Designing a minibinder against the copper chaperone PCu(A)C

A surface that mixes flexible, oily methionines with charged side chains poses a chemical problem: a binder must cover the nonpolar groups without stranding the charges away from water. The copper chaperone PCu(A)C of Pseudomonadota offered such a surface to a 74-residue minibinder. All structures here were computed, and every gain, loss or preservation of binding was likewise judged by calculation, not measurement.

Target sequence: MFAAKPLFALGLALFTLPALADTVKVDHAWVRATAPGQDVAGAFMDLTADADMTLTAAESKAAKTVQLHTMSMDNGIMVMRQVKDIALPKGKMVRLQPGGLHVMLIGLNGQIKPGDKTAITLVVRAANGKEQKIAVEAEAHAAGGMTMKH

Starting binder sequence: QLKLDFEGGWEYARSRADKENGDIEAELRRGDERMRMRWDKAKQELRVSGPDSALQFDPDEALNVLFRLVERRQ

Predicted complex (target, then binder):
Amino acid sequence: MFAAKPLFALGLALFTLPALADTVKVDHAWVRATAPGQDVAGAFMDLTADADMTLTAAESKAAKTVQLHTMSMDNGIMVMRQVKDIALPKGKMVRLQPGGLHVMLIGLNGQIKPGDKTAITLVVRAANGKEQKIAVEAEAHAAGGMTMKH
Amino acid sequence: QLKLDFEGGWEYARSRADKENGDIEAELRRGDERMRMRWDKAKQELRVSGPDSALQFDPDEALNVLFRLVERRQ
Repeated sequence: MFAAKPLFALGLALFTLPALADTVKVDHAWVRATAPGQDVAGAFMDLTADADMTLTAAESKAAKTVQLHTMSMDNGIMVMRQVKDIALPKGKMVRLQPGGLHVMLIGLNGQIKPGDKTAITLVVRAANGKEQKIAVEAEAHAAGGMTMKH
Repeated sequence: QLKLDFEGGWEYARSRADKENGDIEAELRRGDERMRMRWDKAKQELRVSGPDSALQFDPDEALNVLFRLVERRQ
């Protein structure tokens, strides 16, 4: 006499999958520290989306205007320009870095000093047209550059 | 002109701003070398030419230099 108990009935209750999480992972966010009186700063980060998405804008209370930029070479000439958006292909890390794609803060409300934290909001759009806002905290890093005396 | 210090031995040479369209041109010098910058406001585009070592400027630093030079030209 044996009694086999079917255990498969419990397996159906265990297949519930939570849907979601954050759809864009942000890593290594930083902003370039500024000299006194400097009005513009670059911000940089790594972005990895869980689905095909588009970065369409960025916002920050630290500046009057925030733009998405790219940099390239055109016949030995460095060219920087505003871009409308940045594609975030599913599962691919997109690097925003000096000399490439980046966020530009224009009309800074004050000097950014090393170790300061700057809040940046990314606006991303999913394939279905829904927009999401992603809060980013970027730490200021020192960098070389021009110095102005007062 | 002595209030502006540039990394790498660069010095101010000249600049011009077009009051009507907001375009900015600037030139820095280092010995026989020249670095030229042009800001096209309508396109929101910065162009920089010069020796390869000078093209290592970060774009935010270059743009800030151009705006500050316009403020300081007499």

In the starting model, binder residues 44 to 48 formed a strand paired with target residues 78 to 82. The binder's second helix lay against target Arg32 and residues 37 to 42, while its first strand met the target's C-terminal tail. This design was the initial lead, and each mutant was made from, and compared with, the lead of the moment. Mutations always refer to the binder.

Applied to this binder, Gln44Ile/Leu55Ser/Asp60Pro/Arg68Leu was predicted to be detrimental to binding. In the second helix, Asp60 had formed a salt bridge with target Arg32 and a hydrogen bond to the backbone of target Gly42. Proline, with no charge or polar side chain, supplied neither. Ile44 touched target Ile106 but gave up hydrogen bonds to target Gln67 and Gln82. The new nonpolar contacts apparently did not repay the polar ones lost.

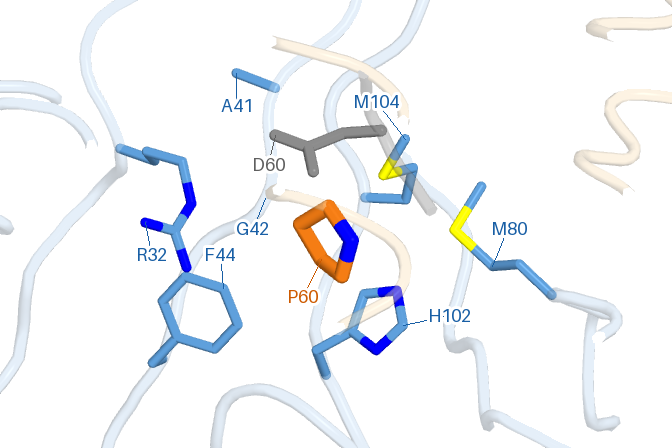
Asp60Pro near target Arg32, Gly42, Phe44 and His102, with the old side chain gray, the new one orange and target residues blue. Throughout, dashed lines are the polar contacts of just the one model drawn; the text goes by what most predictions agree on, which may be fewer bonds.

Leu4Ala/Ser49Asp/Asn64Leu/Phe67Tyr probably left the binder holding the target less tightly. The amide of helix residue Asn64 had hydrogen-bonded to the backbone of target Asp39, which leucine's side chain could not do, and Leu64 lay against target Ala35 instead. Shortening Leu4 removed its contact with target Met148. These losses may have outweighed the new contacts of Tyr67 with target Gly37 and Gln38.

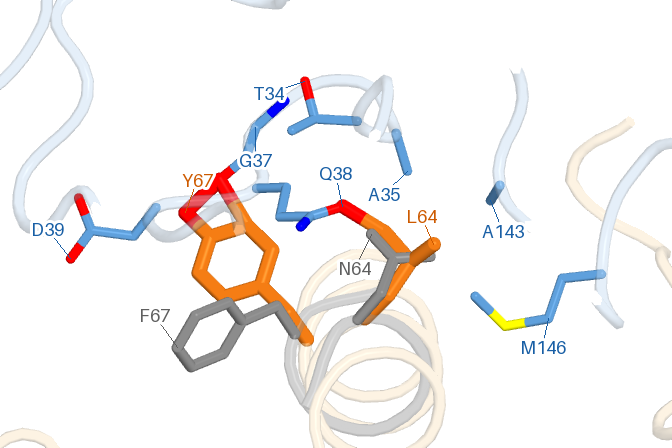
Asn64Leu/Phe67Tyr near target Ala35, Gly37, Gln38 and Asp39, with the old binder laid onto the new pose.

With Ile24Leu/Phe67Lys/Arg68Gln, the binder was expected to bind more tightly. Phe67 had only grazed target Val40. Lysine rested against that valine and formed a salt bridge with target Asp39, a plausible source of the gain, since its hydrocarbon stem and charged tip suited both neighbors. Binder Asn64 also gained a hydrogen bond to the Val40 backbone. Gln68 kept contact with target Met148 but lost arginine's bond to target Gly37, and position 24 stayed off the interface. All three mutations were carried forward in the new lead.

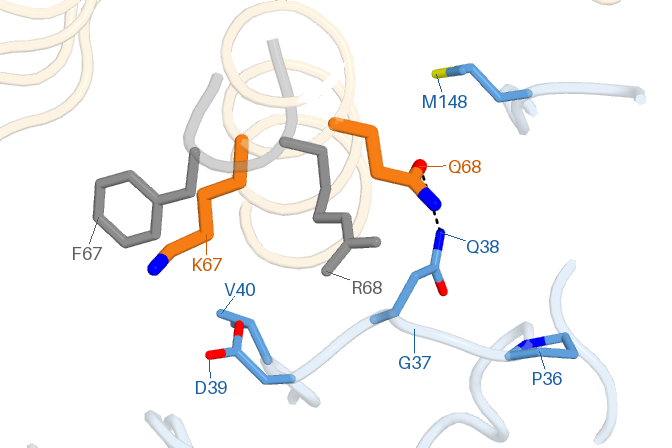
Phe67Lys/Arg68Gln beside target Gly37, Asp39, Val40 and Met148.

Were the current lead to take on Asp58Trp/Asp60Asn/Gln68Asn, the predicted result would be a large loss of binding. Both aspartates, at the start of the second helix, had formed salt bridges with target Arg32. Trp58 turned to the target's tail, while Asn60 hydrogen-bonded to target His102 in place of Gly42. Asparagine resembles aspartate in shape but lacks its charge, so the loss suggested that Arg32 needed acidic partners.

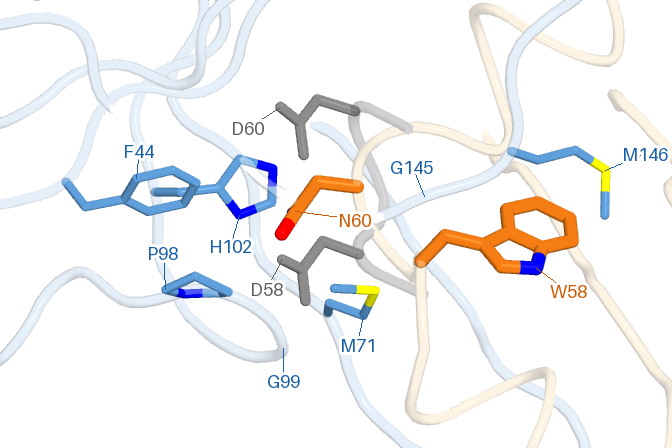
Asp58Trp/Asp60Asn near target Phe44, His102, Gly145 and Met146.

Against the target, the Glu7Asn/Glu45Tyr/Pro59Lys/Leu63Trp mutant was predicted to perform far worse than the current lead. No reliable bound arrangement emerged, so its contacts could not be read. In the lead, Glu45 had paired with target Arg81, Pro59 had nestled among target Met71, Met80 and His102, and Leu63 had touched target Val40. A lost charge pair, a lysine among methionines and a bulky tryptophan were all possible causes.

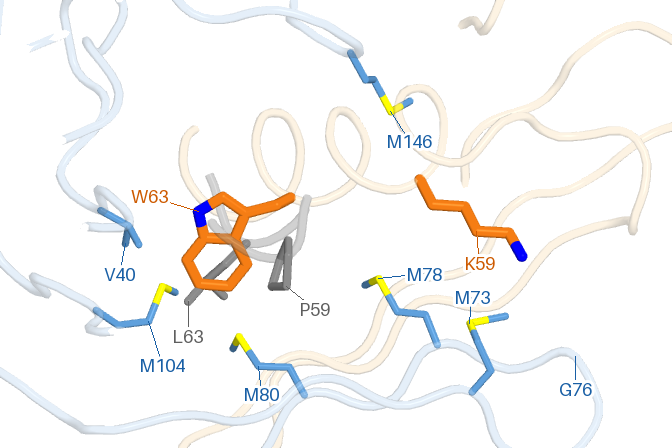
Pro59Lys/Leu63Trp laid onto the earlier design's pose, near target Val40, Met78, Met80 and Met104.

Leu2Arg/Asp52Pro/Phe57Ile/Glu61Ile appeared, in the model, to improve binding. Ile61 still lay against target Arg32, though without glutamate's salt bridge; with binder Asp58 and Asp60 already meeting that charge, a nonpolar neighbor may have sufficed. Ile57 touched target Met146 more lightly than phenylalanine had, while binder Trp10 gained contact with that methionine and binder Leu55 with target Met73. Positions 2 and 52 made no lasting target contact, and no one mutation could be credited. All four entered the current lead.

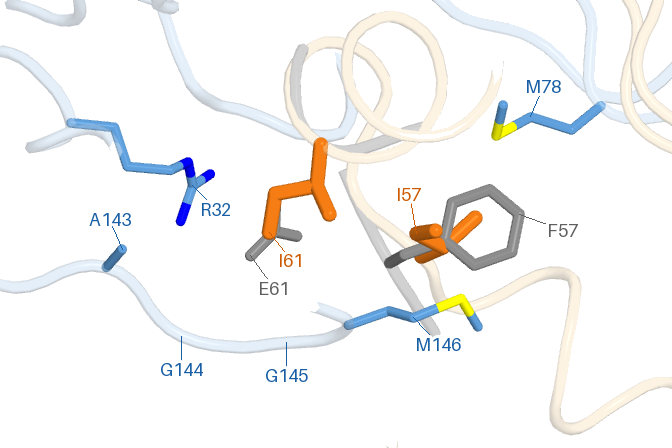
Phe57Ile/Glu61Ile near target Arg32, Met78 and Met146.

Asp5Thr/Leu46Trp/Asn64Arg/Gln68Thr was predicted to be severely detrimental to binding. Arg64 still touched target Gln38 and Val40 but lost asparagine's hydrogen bonds to the backbone of that loop, suggesting again that a short amide fitted there. Thr5 lost the backbone pairing with target Lys149, and binder Trp10 and Met35 lost contact with target Met146. Trp46 preserved leucine's interactions with target Met80.

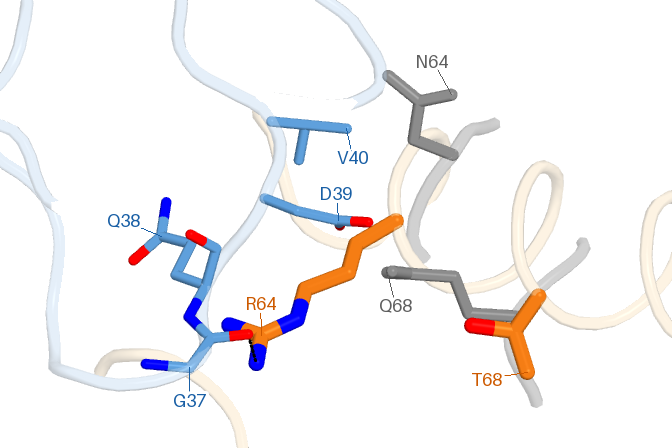
Asn64Arg/Gln68Thr near target Gln38, Asp39 and Val40, with the old binder laid onto the new pose.

Glu45Met/Leu63Phe/Lys67Phe probably left the binder attached far less tightly. On the paired strand, Met45 still covered target Val79 and Arg81 but could not answer the arginine's charge. In the helix, Phe67 retained target Val40 but forfeited the salt bridge to target Asp39. Phe63 added contact with target Met80, which apparently could not make up for the missing charge pairs.

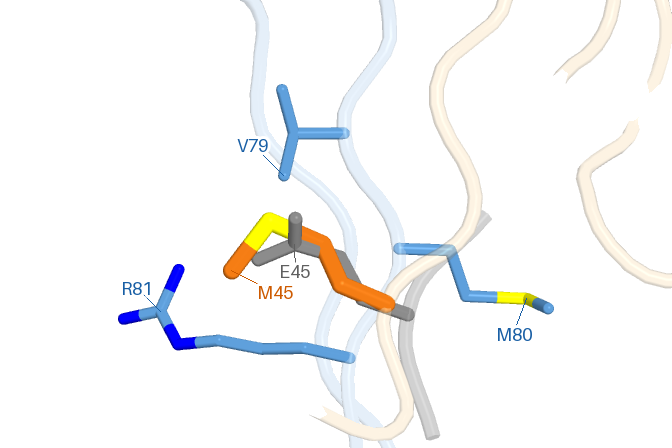
Glu45Met beside target Val79, Met80 and Arg81.

With Lys3Arg/Asp5Glu/Gln56Ala, the binder was expected to bind about as tightly as the current lead, which was retained. Positions 3 and 56 had no persistent target contact before or after. Glu5, in the first strand, kept the hydrogen bond to target Lys149. That bond joined the two backbones, which probably explained why a longer acid served equally well.

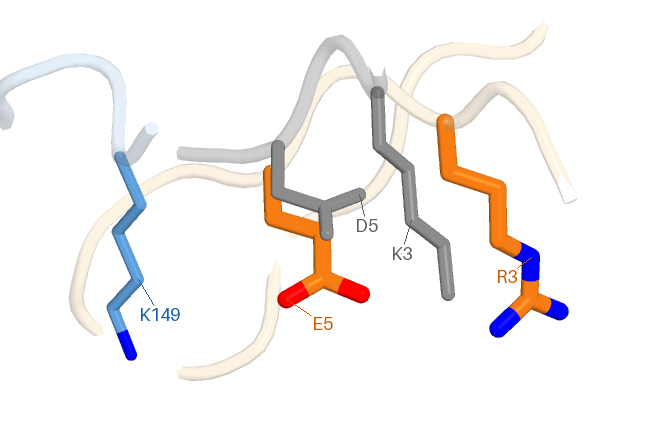
Lys3Arg/Asp5Glu with target Lys149.

Were the binder to acquire Phe6His/Gln44Asn/Leu63Phe/Gln68Met, a steep fall in binding would be expected. Phe6 had lain along target Met146, Thr147 and Met148, whereas the more polar histidine left the tail. Asn44, a methylene shorter than glutamine, kept the backbone bond to target Gln82 but lost the bond to target Gln67. Phe63 reached target His69, Met104 and Ile106 as the binder settled into a different position, so its extra contacts may have reflected displacement more than a better fit.

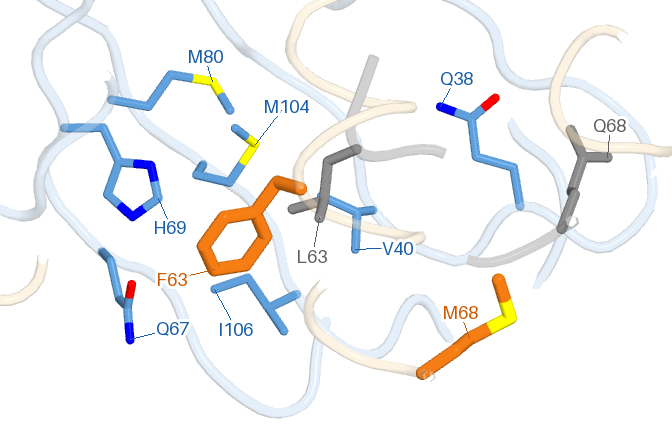
Leu63Phe/Gln68Met near target Val40, His69, Met104 and Ile106.

The Lys3Arg/Asp5Glu/Val65Ile mutant was computed to perform on par with the current lead and did not replace it. Glu5 again held target Lys149, and Ile65 in the second helix touched target Met146 as valine had. Binder Glu7 also gained contact with that methionine. A flexible methionine could presumably accommodate either branched side chain.

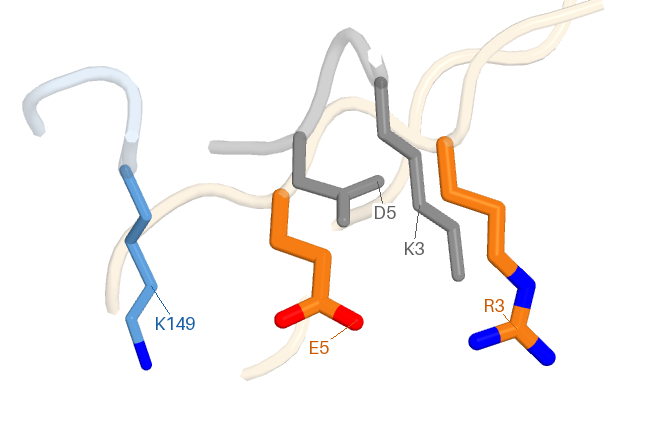
Lys3Arg/Asp5Glu shown alongside target Lys149.

Glu7Met/Glu45Asp/Leu63Arg/Lys67Leu appeared, by calculation, to impair binding greatly. Asp45 preserved the salt bridge to target Arg81, so the cause more likely lay in the helix. There Arg63 left target Val40 for His69, and Leu67 lost both Val40 and the charge pair with target Asp39. The binder moved on the target, and its Trp10 and Met35 parted from target Met146.

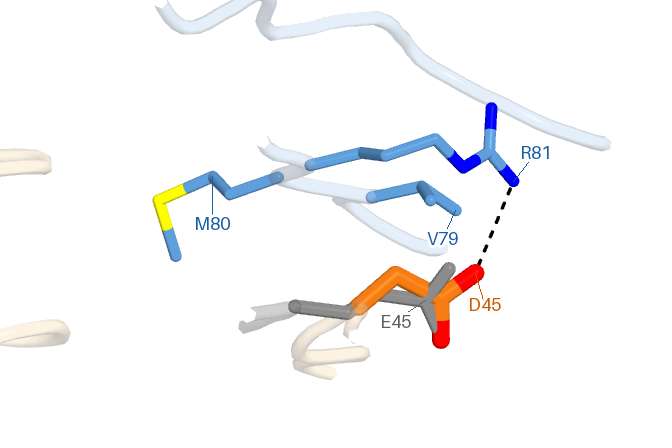
Glu45Asp beside target Val79, Met80 and Arg81.

Applied to the current lead, Phe6Leu/Glu7Asp/Gly9Ser/Ile61Leu was predicted to be highly detrimental. Leu6 kept only Met148 of the target's tail, and Leu61, branched differently from isoleucine, no longer rested against target Arg32. Ser9, like the glycine before it, made no lasting target contact. Binder Gln44 also lost its bond to target Gln67, suggesting that modest substitutions had disturbed the wider fit.

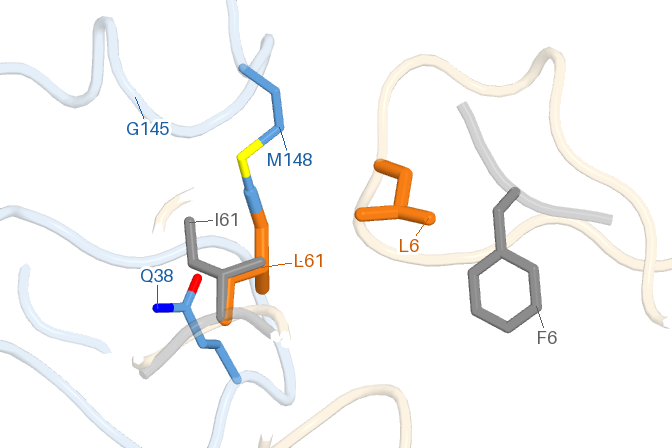
Phe6Leu/Ile61Leu near target Gln38, Gly145 and Met148, with the old binder laid onto the new pose.

Phe6Leu/Glu7Asp/Pro59Ala probably left binding about as tight as before, and the current lead stood. This time Leu6 touched both target Met146 and Met148, and Asp7 also met Met146. Ala59 kept target Met80 but lost Met71 and His102, so proline's ring seemed dispensable. Because Phe6Leu/Glu7Asp was tolerated here, the preceding loss pointed toward Gly9Ser or Ile61Leu, alone or in combination with the others.

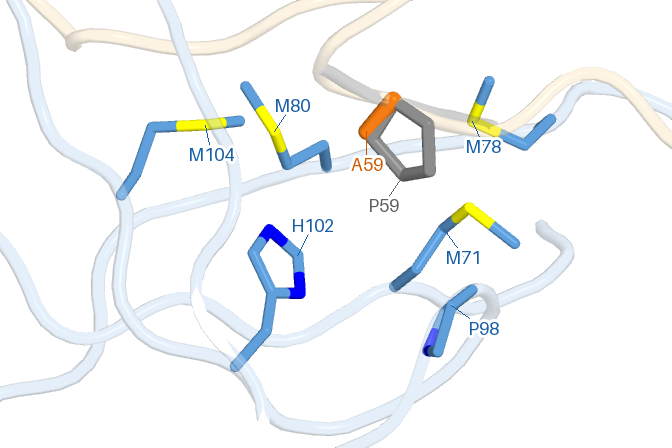
Pro59Ala near target Met71, Met80 and His102.

With Arg2Ser/Glu45Val/Arg47Pro/Ile61Met, the binder was expected to bind much less tightly. Val45 lost the salt bridge to target Arg81. Pro47 lost arginine's bridge to target Asp74 and only brushed target Ile77 and Val79. Proline also lacks a backbone NH and fits strands poorly, so it may have distorted the pairing. Met61 maintained contact with target Arg32.

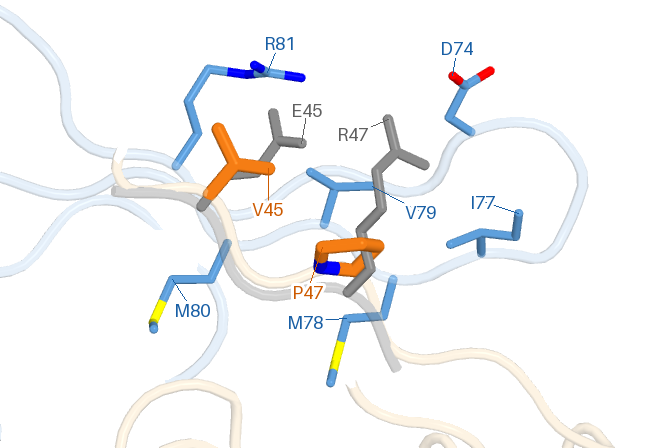
Glu45Val/Arg47Pro beside target Asp74, Ile77, Val79 and Arg81.

Were the binder to carry Lys3Tyr/Glu45Arg/Leu46Val/Ile61Gly, the modelled result would be a large loss of binding. Arg45 still lay against target Val79 and Arg81, but set a positive charge where a complementary negative one had been. Gly61 gave up contact with target Arg32 and, being flexible, may have loosened the helix. Val46 retained its backbone bond and contact with target Met80.

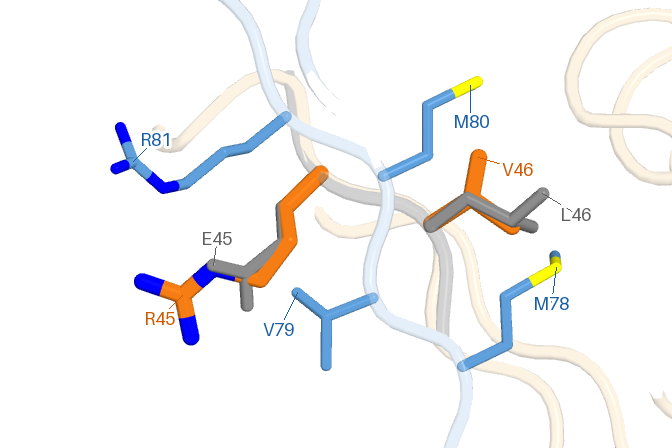
Glu45Arg/Leu46Val beside target Val79, Met80 and Arg81.

The best design overall combined Ile24Leu/Phe67Lys/Arg68Gln with Leu2Arg/Asp52Pro/Phe57Ile/Glu61Ile. It was predicted to bind far better than the starting binder, through a confidently modelled interface.

Final binder sequence: QRKLDFEGGWEYARSRADKENGDLEAELRRGDERMRMRWDKAKQELRVSGPPSALQIDPDIALNVLKQLVERRQ

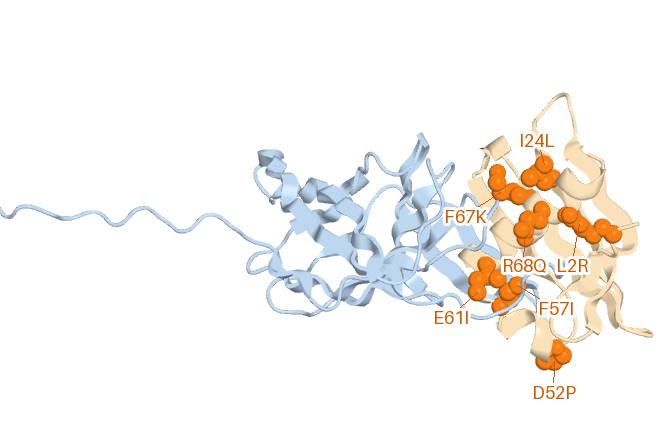
The final complex, with the target pale blue, the binder pale orange and side chains differing from the start as orange spheres.

Although mutations were always tested in groups, the predictions favored a consistent chemistry. The binder's paired strand did best with Gln44 reaching target Gln67, an acid at 45 facing target Arg81, nonpolar residues at 46 and 48 against target Met80 and Met78, and Arg47 facing target Asp74. Around target Arg32, the favored set was acids at binder positions 58 and 60, with isoleucine at 61. Along target residues 38 to 40, it was binder Leu63, Asn64 for backbone hydrogen bonds, and Lys67 opposite target Asp39. The target's tail was best met by nonpolar side chains at binder positions 6, 10, 35 and 65, while positions 3 and 56 tolerated change and alanine could stand in at 59.

The predictions argued against aromatic or charged residues at binder position 63, proline in the paired strand, and neutralizing or reversing the charges at 45, 47, 58, 60 and 67. Despite its many methionines, this target appeared to favor a binder that matched its charges and backbone groups over one that merely offered more hydrophobic bulk.